# Changes to an antibody Fv against a Bradyrhizobium ferredoxin

Target, ferredoxin from an unclassified Bradyrhizobium: MTKIIYVDPRNATQTVDLADGTSLMQGALASGVDGIVAECGGNAMCATCHVYIEPERMADLPLMSEEESALLEGVAASRKSNSRLSCQVKVHVGLEGMTIYVAPAQ

Starting Fv, with VH and VL each numbered sequentially: VH: EVQLVESGGGLVQPGGSLRLSCAASGFTFSDNYMTWVRQAPGKGLEWVSVINTRGKINYADSVKGRFTISRHNSKNTLFLQMNSLRAEDTAVYYCARHGYFHPLDVWGQGTTVTVSS VL: DIQMTQSPSSLSASVGDRVTITCRASQSVYDNLNWYQQKPGKAPKLLIFAADMLQTGAPSRFSGSGSGTDFTLTISSLQPEDFATYYCQQFDYRLGVTFGQGTKLEIK

All structures and effects on binding were computed, and none was measured by experiment.

## Variant 1

With VH Arg54 to Asn and VL Asp31 to Asn, the Fv was predicted to bind far less avidly than the starting design. The arginine had formed a salt bridge with target Glu54, and the aspartate had hydrogen-bonded to target Ser81 beside Lys80. Both charges were removed, but the variant could not be placed reliably, and neither change could be blamed alone.

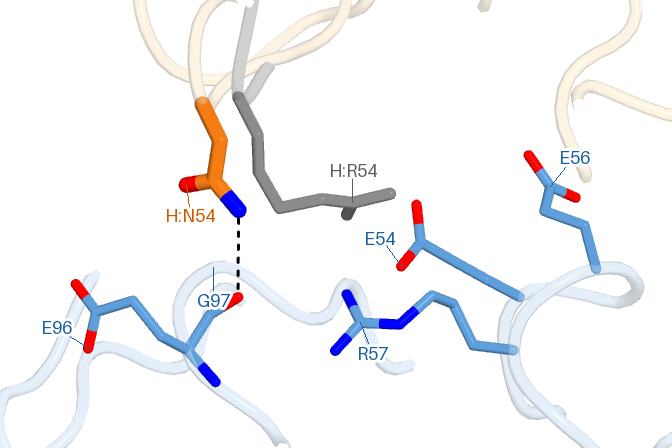
VH Arg54 to Asn near target Glu54, Arg57 and Gly97, with the old side chain gray, the new one orange and target residues blue. Here and below, any dashes link polar atoms that lie close in one sampled model; some don't hold up in repeat predictions, and the text doesn't count them.

## Variant 2

The VH Asp31 to Arg change severely compromised predicted affinity. This CDR-H1 aspartate had hydrogen-bonded to target Thr13 and Thr15 and rested against Ile5. No dependable structure emerged, but a long cation was probably a poor substitute for a short hydrogen-bond acceptor.

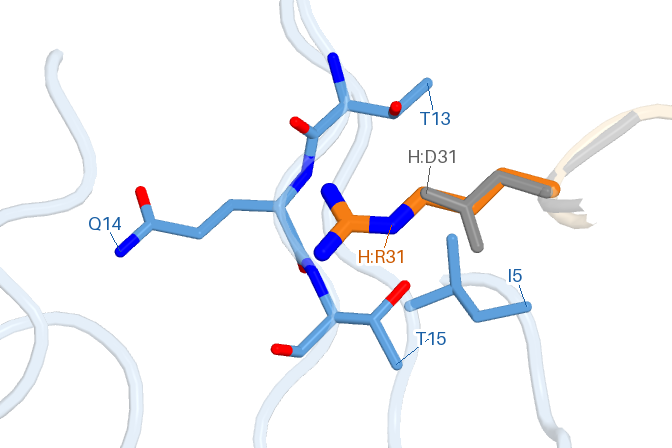
VH Arg31 in place of Asp, overlaid on the earlier pose beside target Ile5, Thr13 and Thr15.

## Variant 3

A quick computational pass on VH His102 to Tyr suggested that it hurt binding. In CDR-H3, histidine had lain against target Tyr101 and hydrogen-bonded to it. The larger ring may have crowded this spot, although its placement was uncertain.

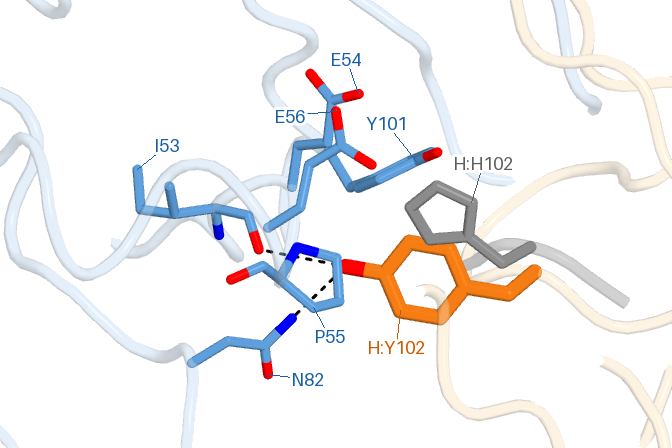
VH His102 to Tyr near target Glu54, Pro55 and Tyr101.

## Variant 4

The predicted effect of VL Tyr30 to Ser on binding was an improvement, and this variant became the working design. The CDR-L1 tyrosine had only grazed target Ser81, whereas serine hydrogen-bonded to it, perhaps because the shorter side chain positioned its hydroxyl better. Elsewhere, VH Asn32 gained a hydrogen bond to target Asn11, while VH Arg54 lost contacts, including its salt bridge to target Glu54.

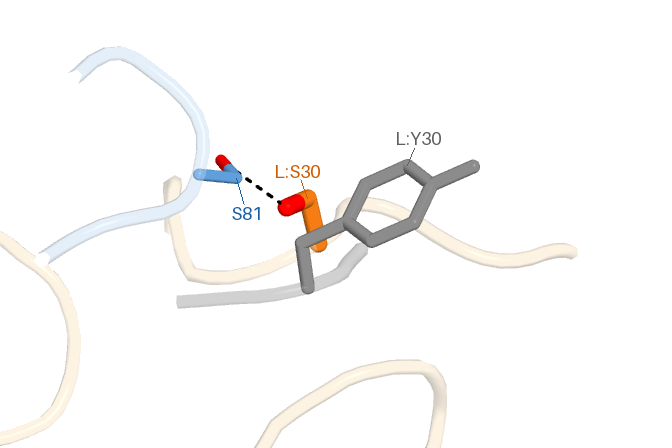
VL Tyr30 to Ser beside target Ser81.

## Variant 5

The Fv bearing VH Tyr100 to Trp was expected to stick less well than the working design. Tryptophan kept this CDR-H3 position's contacts with target Val7, Asp8, Pro9 and Tyr101 and extended to Tyr52 and Pro104. Target Asn11 traded its hydrogen bond with VH Asn32 for one with VH Asp105. The contacts did not clearly explain the decline.

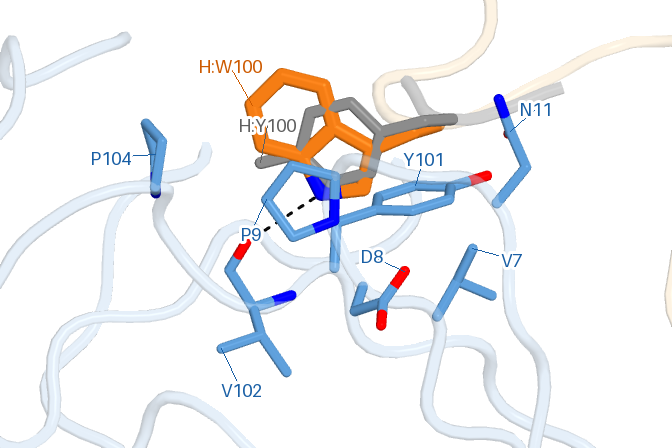
VH Tyr100 to Trp among target Val7, Pro9, Tyr101 and Pro104.

## Variant 6

With VH Arg54 to Lys and VH Arg97 to Ile, the Fv was predicted to bind far less avidly than the working design. VH Arg54 had sat near the like charge of target Arg57, and VH Arg97 against target Asn11. Isoleucine may have lacked the reach, but the modelled complex was unreliable and the two effects could not be separated.

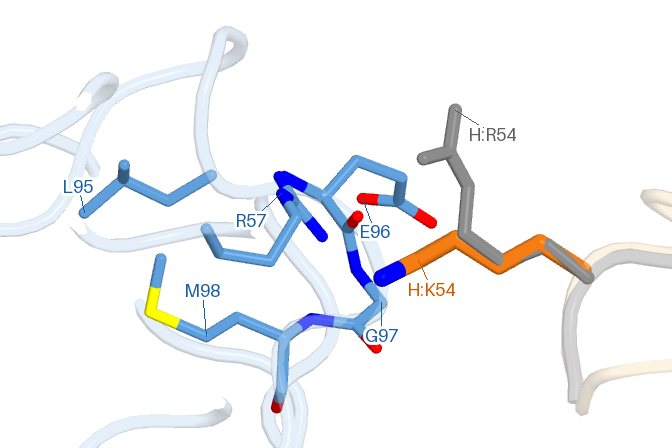
VH Arg54 to Lys, overlaid on the earlier pose near target Arg57, Glu96 and Gly97.

## Variant 7

The VL Met53 to Val change compromised computed affinity. Methionine in CDR-L2 had packed against target Lys80 and Pro104, while valine only brushed Lys80. The short, branched side chain seemed unable to span the gap.

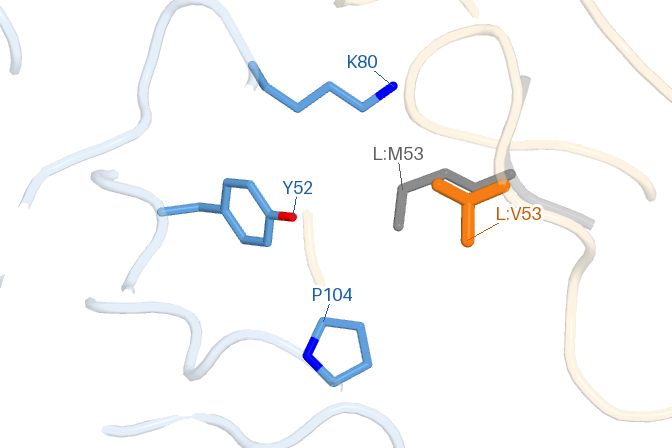
VL Met53 to Val near target Tyr52, Lys80 and Pro104.

## Variant 8

Modelling of VH Arg97 to Lys suggested that it hurt binding. Lysine kept the charge but hardly met target Asn11, whose hydrogen bond shifted from VH Asn32 to VH Asp105. Arginine's length and flat guanidinium group therefore appeared to matter beyond charge alone.

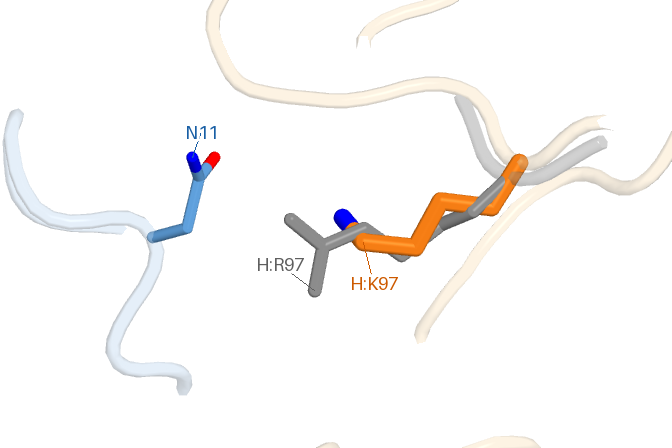
VH Arg97 to Lys beside target Asn11.

## Variant 9

The predicted effect of VH Asp31 to Glu with VH Arg54 to Gly was a reduction in binding. Glutamate kept the hydrogen bonds to target Thr13 and Thr15 but lost the packing against Ile5. Glycine removed the like charge near target Arg57 and made no lasting contact of its own. Either change could have been responsible.

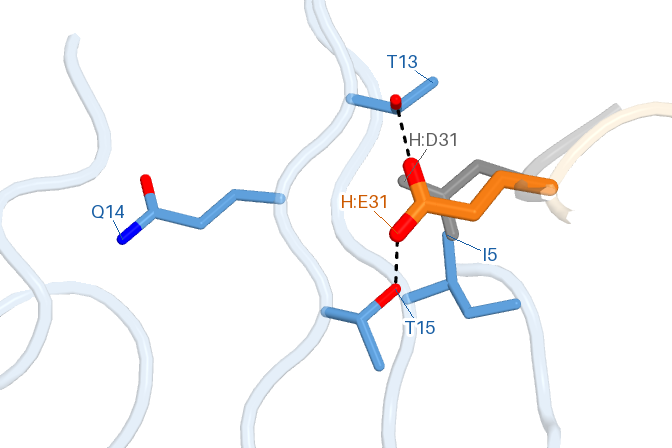
VH Asp31 to Glu near target Ile5, Thr13 and Thr15.

## Variant 10

The Fv bearing VL Met53 to Trp and VL Tyr93 to Phe was expected to stick better than the working design, and both changes were kept. Tryptophan stayed against target Lys80 and exchanged Pro104 for Tyr52. Phenylalanine in CDR-L3 still leaned on target Glu56 without the hydroxyl. A broad indole plausibly suited the lysine's aliphatic stem and the nearby ring, but neither change was tested alone.

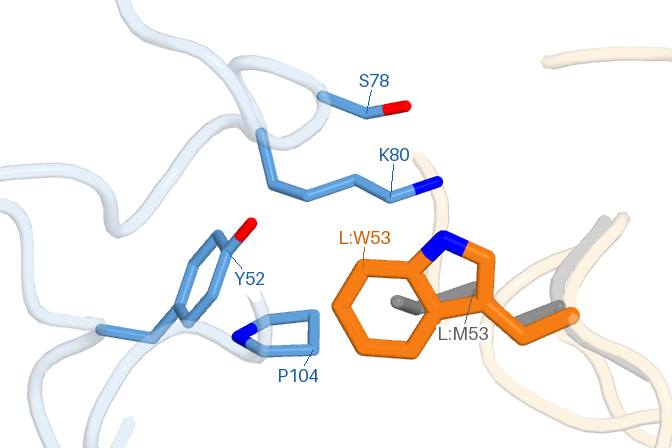
VL Met53 to Trp near target Tyr52, Ser78, Lys80 and Pro104.

## Variant 11

With VH Tyr100 to Trp in this new background, the Fv was predicted to bind about as avidly as the working design, which kept its tyrosine. Tryptophan again reached target Tyr52 and Pro104, and VH Phe101 regained contact with target Asn82. As in variant 5, wider contact brought no advantage, though the cost seemed to depend on the surrounding residues.

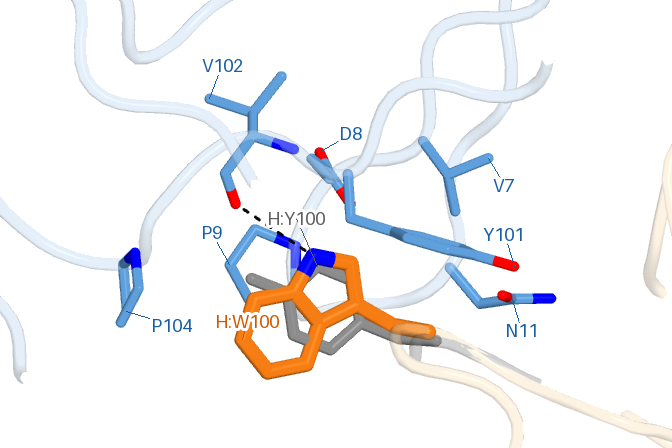
VH Tyr100 to Trp among target Val7, Asn11, Tyr101 and Pro104.

## Variant 12

The VH Tyr100 to Met change sharply lowered predicted affinity. Tyrosine had nestled against target Val7, Asp8, Pro9 and Tyr101 and hydrogen-bonded to the backbone of Val102. A flexible side chain with no ring or donor probably could not do the same, although no trustworthy pose was available to show it.

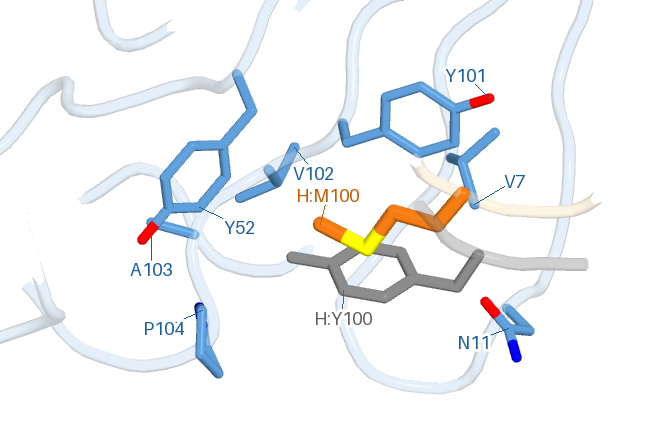
VH Tyr100 to Met near target Val7, Tyr101 and Val102.

## Variant 13

A computational pass on VH Arg97 to Asn suggested that it hurt binding badly. Arginine had packed against target Asn11, which asparagine scarcely reached. The drop exceeded that seen with lysine, consistent with losing both length and charge.

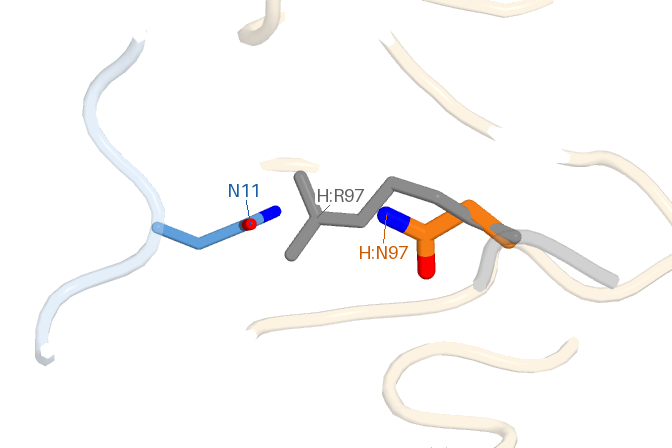
VH Arg97 to Asn beside target Asn11.

## Variant 14

The computed effect of VH Gly99 to Gln with VH Tyr100 to Trp was a large reduction in binding. Glycine had made only glancing contact with target Asn11 and Tyr101, and the new complex was poorly defined. Since tryptophan alone had been neutral in this background, glutamine was the likelier cause, perhaps by crowding the loop alongside the larger ring.

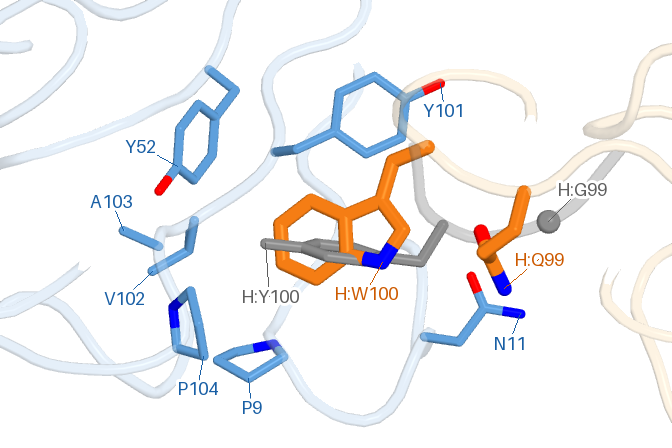
VH Gly99 to Gln and VH Tyr100 to Trp near target Pro9, Asn11 and Tyr101.

## Variant 15

The Fv bearing VL Asp52 to Asn and VL Phe93 to Leu was expected to stick far worse than the working design. Neutral asparagine gave up the salt bridge to target Lys80, and VL Asp31 lost its hydrogen bond to the backbone of target Ser81. Leucine still rested on target Glu56. The lost charge pair was a plausible cause, though it was not isolated.

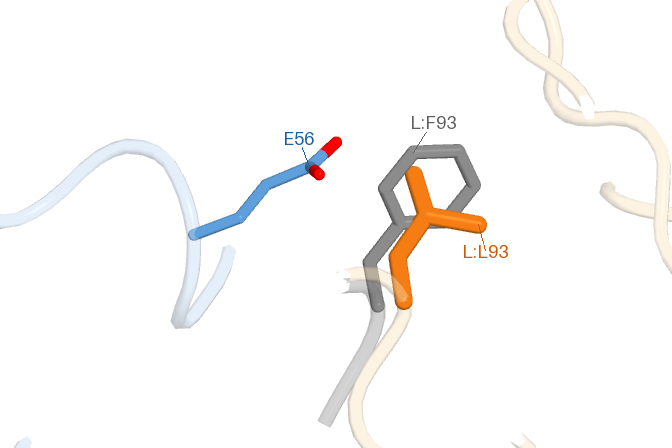
VL Phe93 to Leu beside target Glu56.

## Variant 16

With VL Asp31 to Glu, the Fv was predicted to bind less avidly than the working design. Glutamate kept the contacts with target Lys80 and Ser81 and added a hydrogen bond to the latter, so local contacts did not explain the result. Farther away, VH Tyr33 and VH Arg54 lost packing against target Glu54 and Gly97 respectively, possibly because the longer side chain shifted the fit.

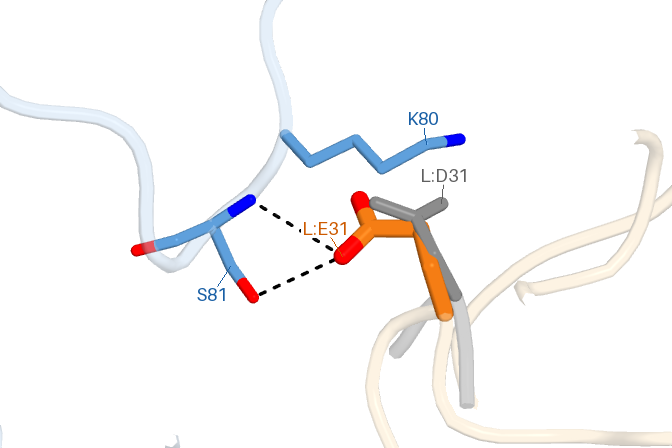
VL Asp31 to Glu beside target Lys80 and Ser81.

## Variant 17

The VH His102 to Leu change boosted predicted affinity and entered the working design. Leucine gave up the hydrogen bond to target Tyr101 but packed against both that ring and target Pro55, while VH Phe101 regained target Asn82. Together with variant 3, this suggested a site suited to a nonpolar side chain of moderate size.

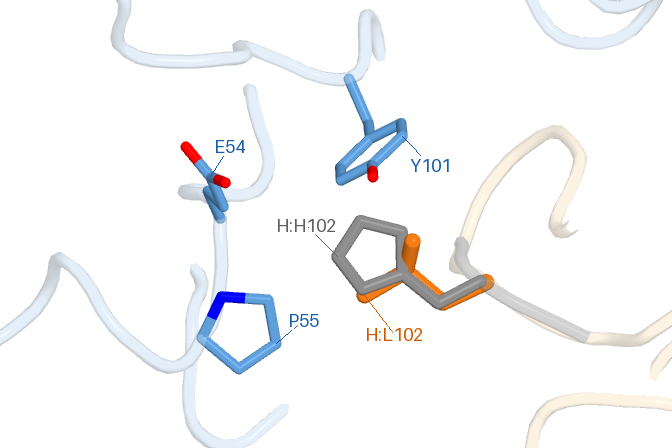
VH His102 to Leu near target Glu54, Pro55 and Tyr101.

## Variant 18

Modelling of VH Arg97 to Gly suggested that it hurt binding severely. Glycine removed the side chain that had lain against target Asn11 and may also have loosened the base of CDR-H3. No reliable binding geometry was found.

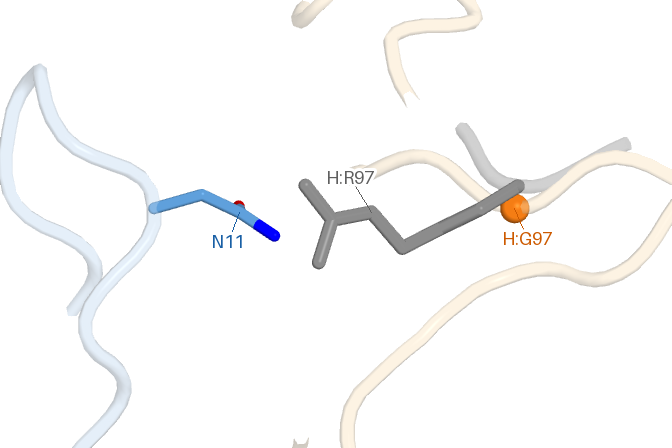
VH Arg97 to Gly, overlaid on the earlier pose beside target Asn11.

## The final design

Variant 17 was the best overall, with a confidently modelled interface and far better predicted binding than the start. It carried VL Tyr30 to Ser, VL Met53 to Trp, VL Tyr93 to Phe and VH His102 to Leu.

Final sequence: VH: EVQLVESGGGLVQPGGSLRLSCAASGFTFSDNYMTWVRQAPGKGLEWVSVINTRGKINYADSVKGRFTISRHNSKNTLFLQMNSLRAEDTAVYYCARHGYFLPLDVWGQGTTVTVSS VL: DIQMTQSPSSLSASVGDRVTITCRASQSVSDNLNWYQQKPGKAPKLLIFAADWLQTGAPSRFSGSGSGTDFTLTISSLQPEDFATYYCQQFDFRLGVTFGQGTKLEIK

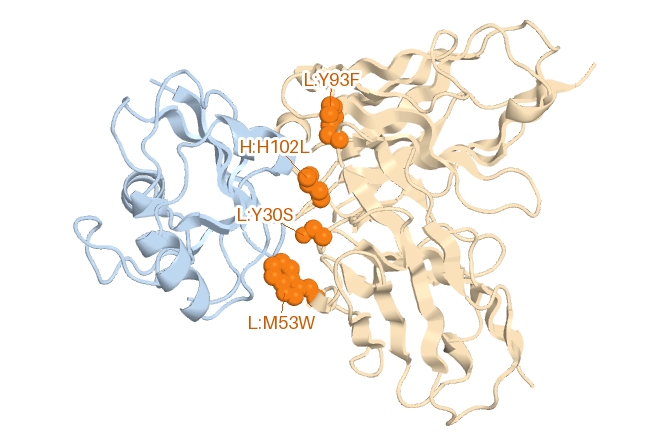
The final complex, with the target pale blue, the binder pale orange and side chains that differ from the start as orange spheres.

## What the target wants from a binder

In and around CDR-H3, the predictions favored a long arginine at VH 97 against target Asn11, a ring with a hydrogen-bond donor at VH 100, and a medium-sized nonpolar residue at VH 102 against target Pro55 and Tyr101. Nearby, they favored a short acceptor at VH 31 for target Thr13 and Thr15. In the final model, VH Tyr33, Asn52 and Arg54 supplied polar partners for the target's acidic Glu54 and Glu56 patch.

Around target Lys80 and Ser81, they favored serine at VL 30 and aspartate at VL 31. Paired changes also supported an acid at VL 52 and a large aromatic at VL 53, with phenylalanine at VL 93 against target Glu56.

The predictions argued against shortening VH Arg97 or the side chain at VL 53, reversing the charge at VH 31, removing the ring at VH 100 and, less certainly, enlarging VH Gly99. Extra contacts alone were a poor guide, since tryptophan at VH 100 and glutamate at VL 31 both added some without improving predicted binding.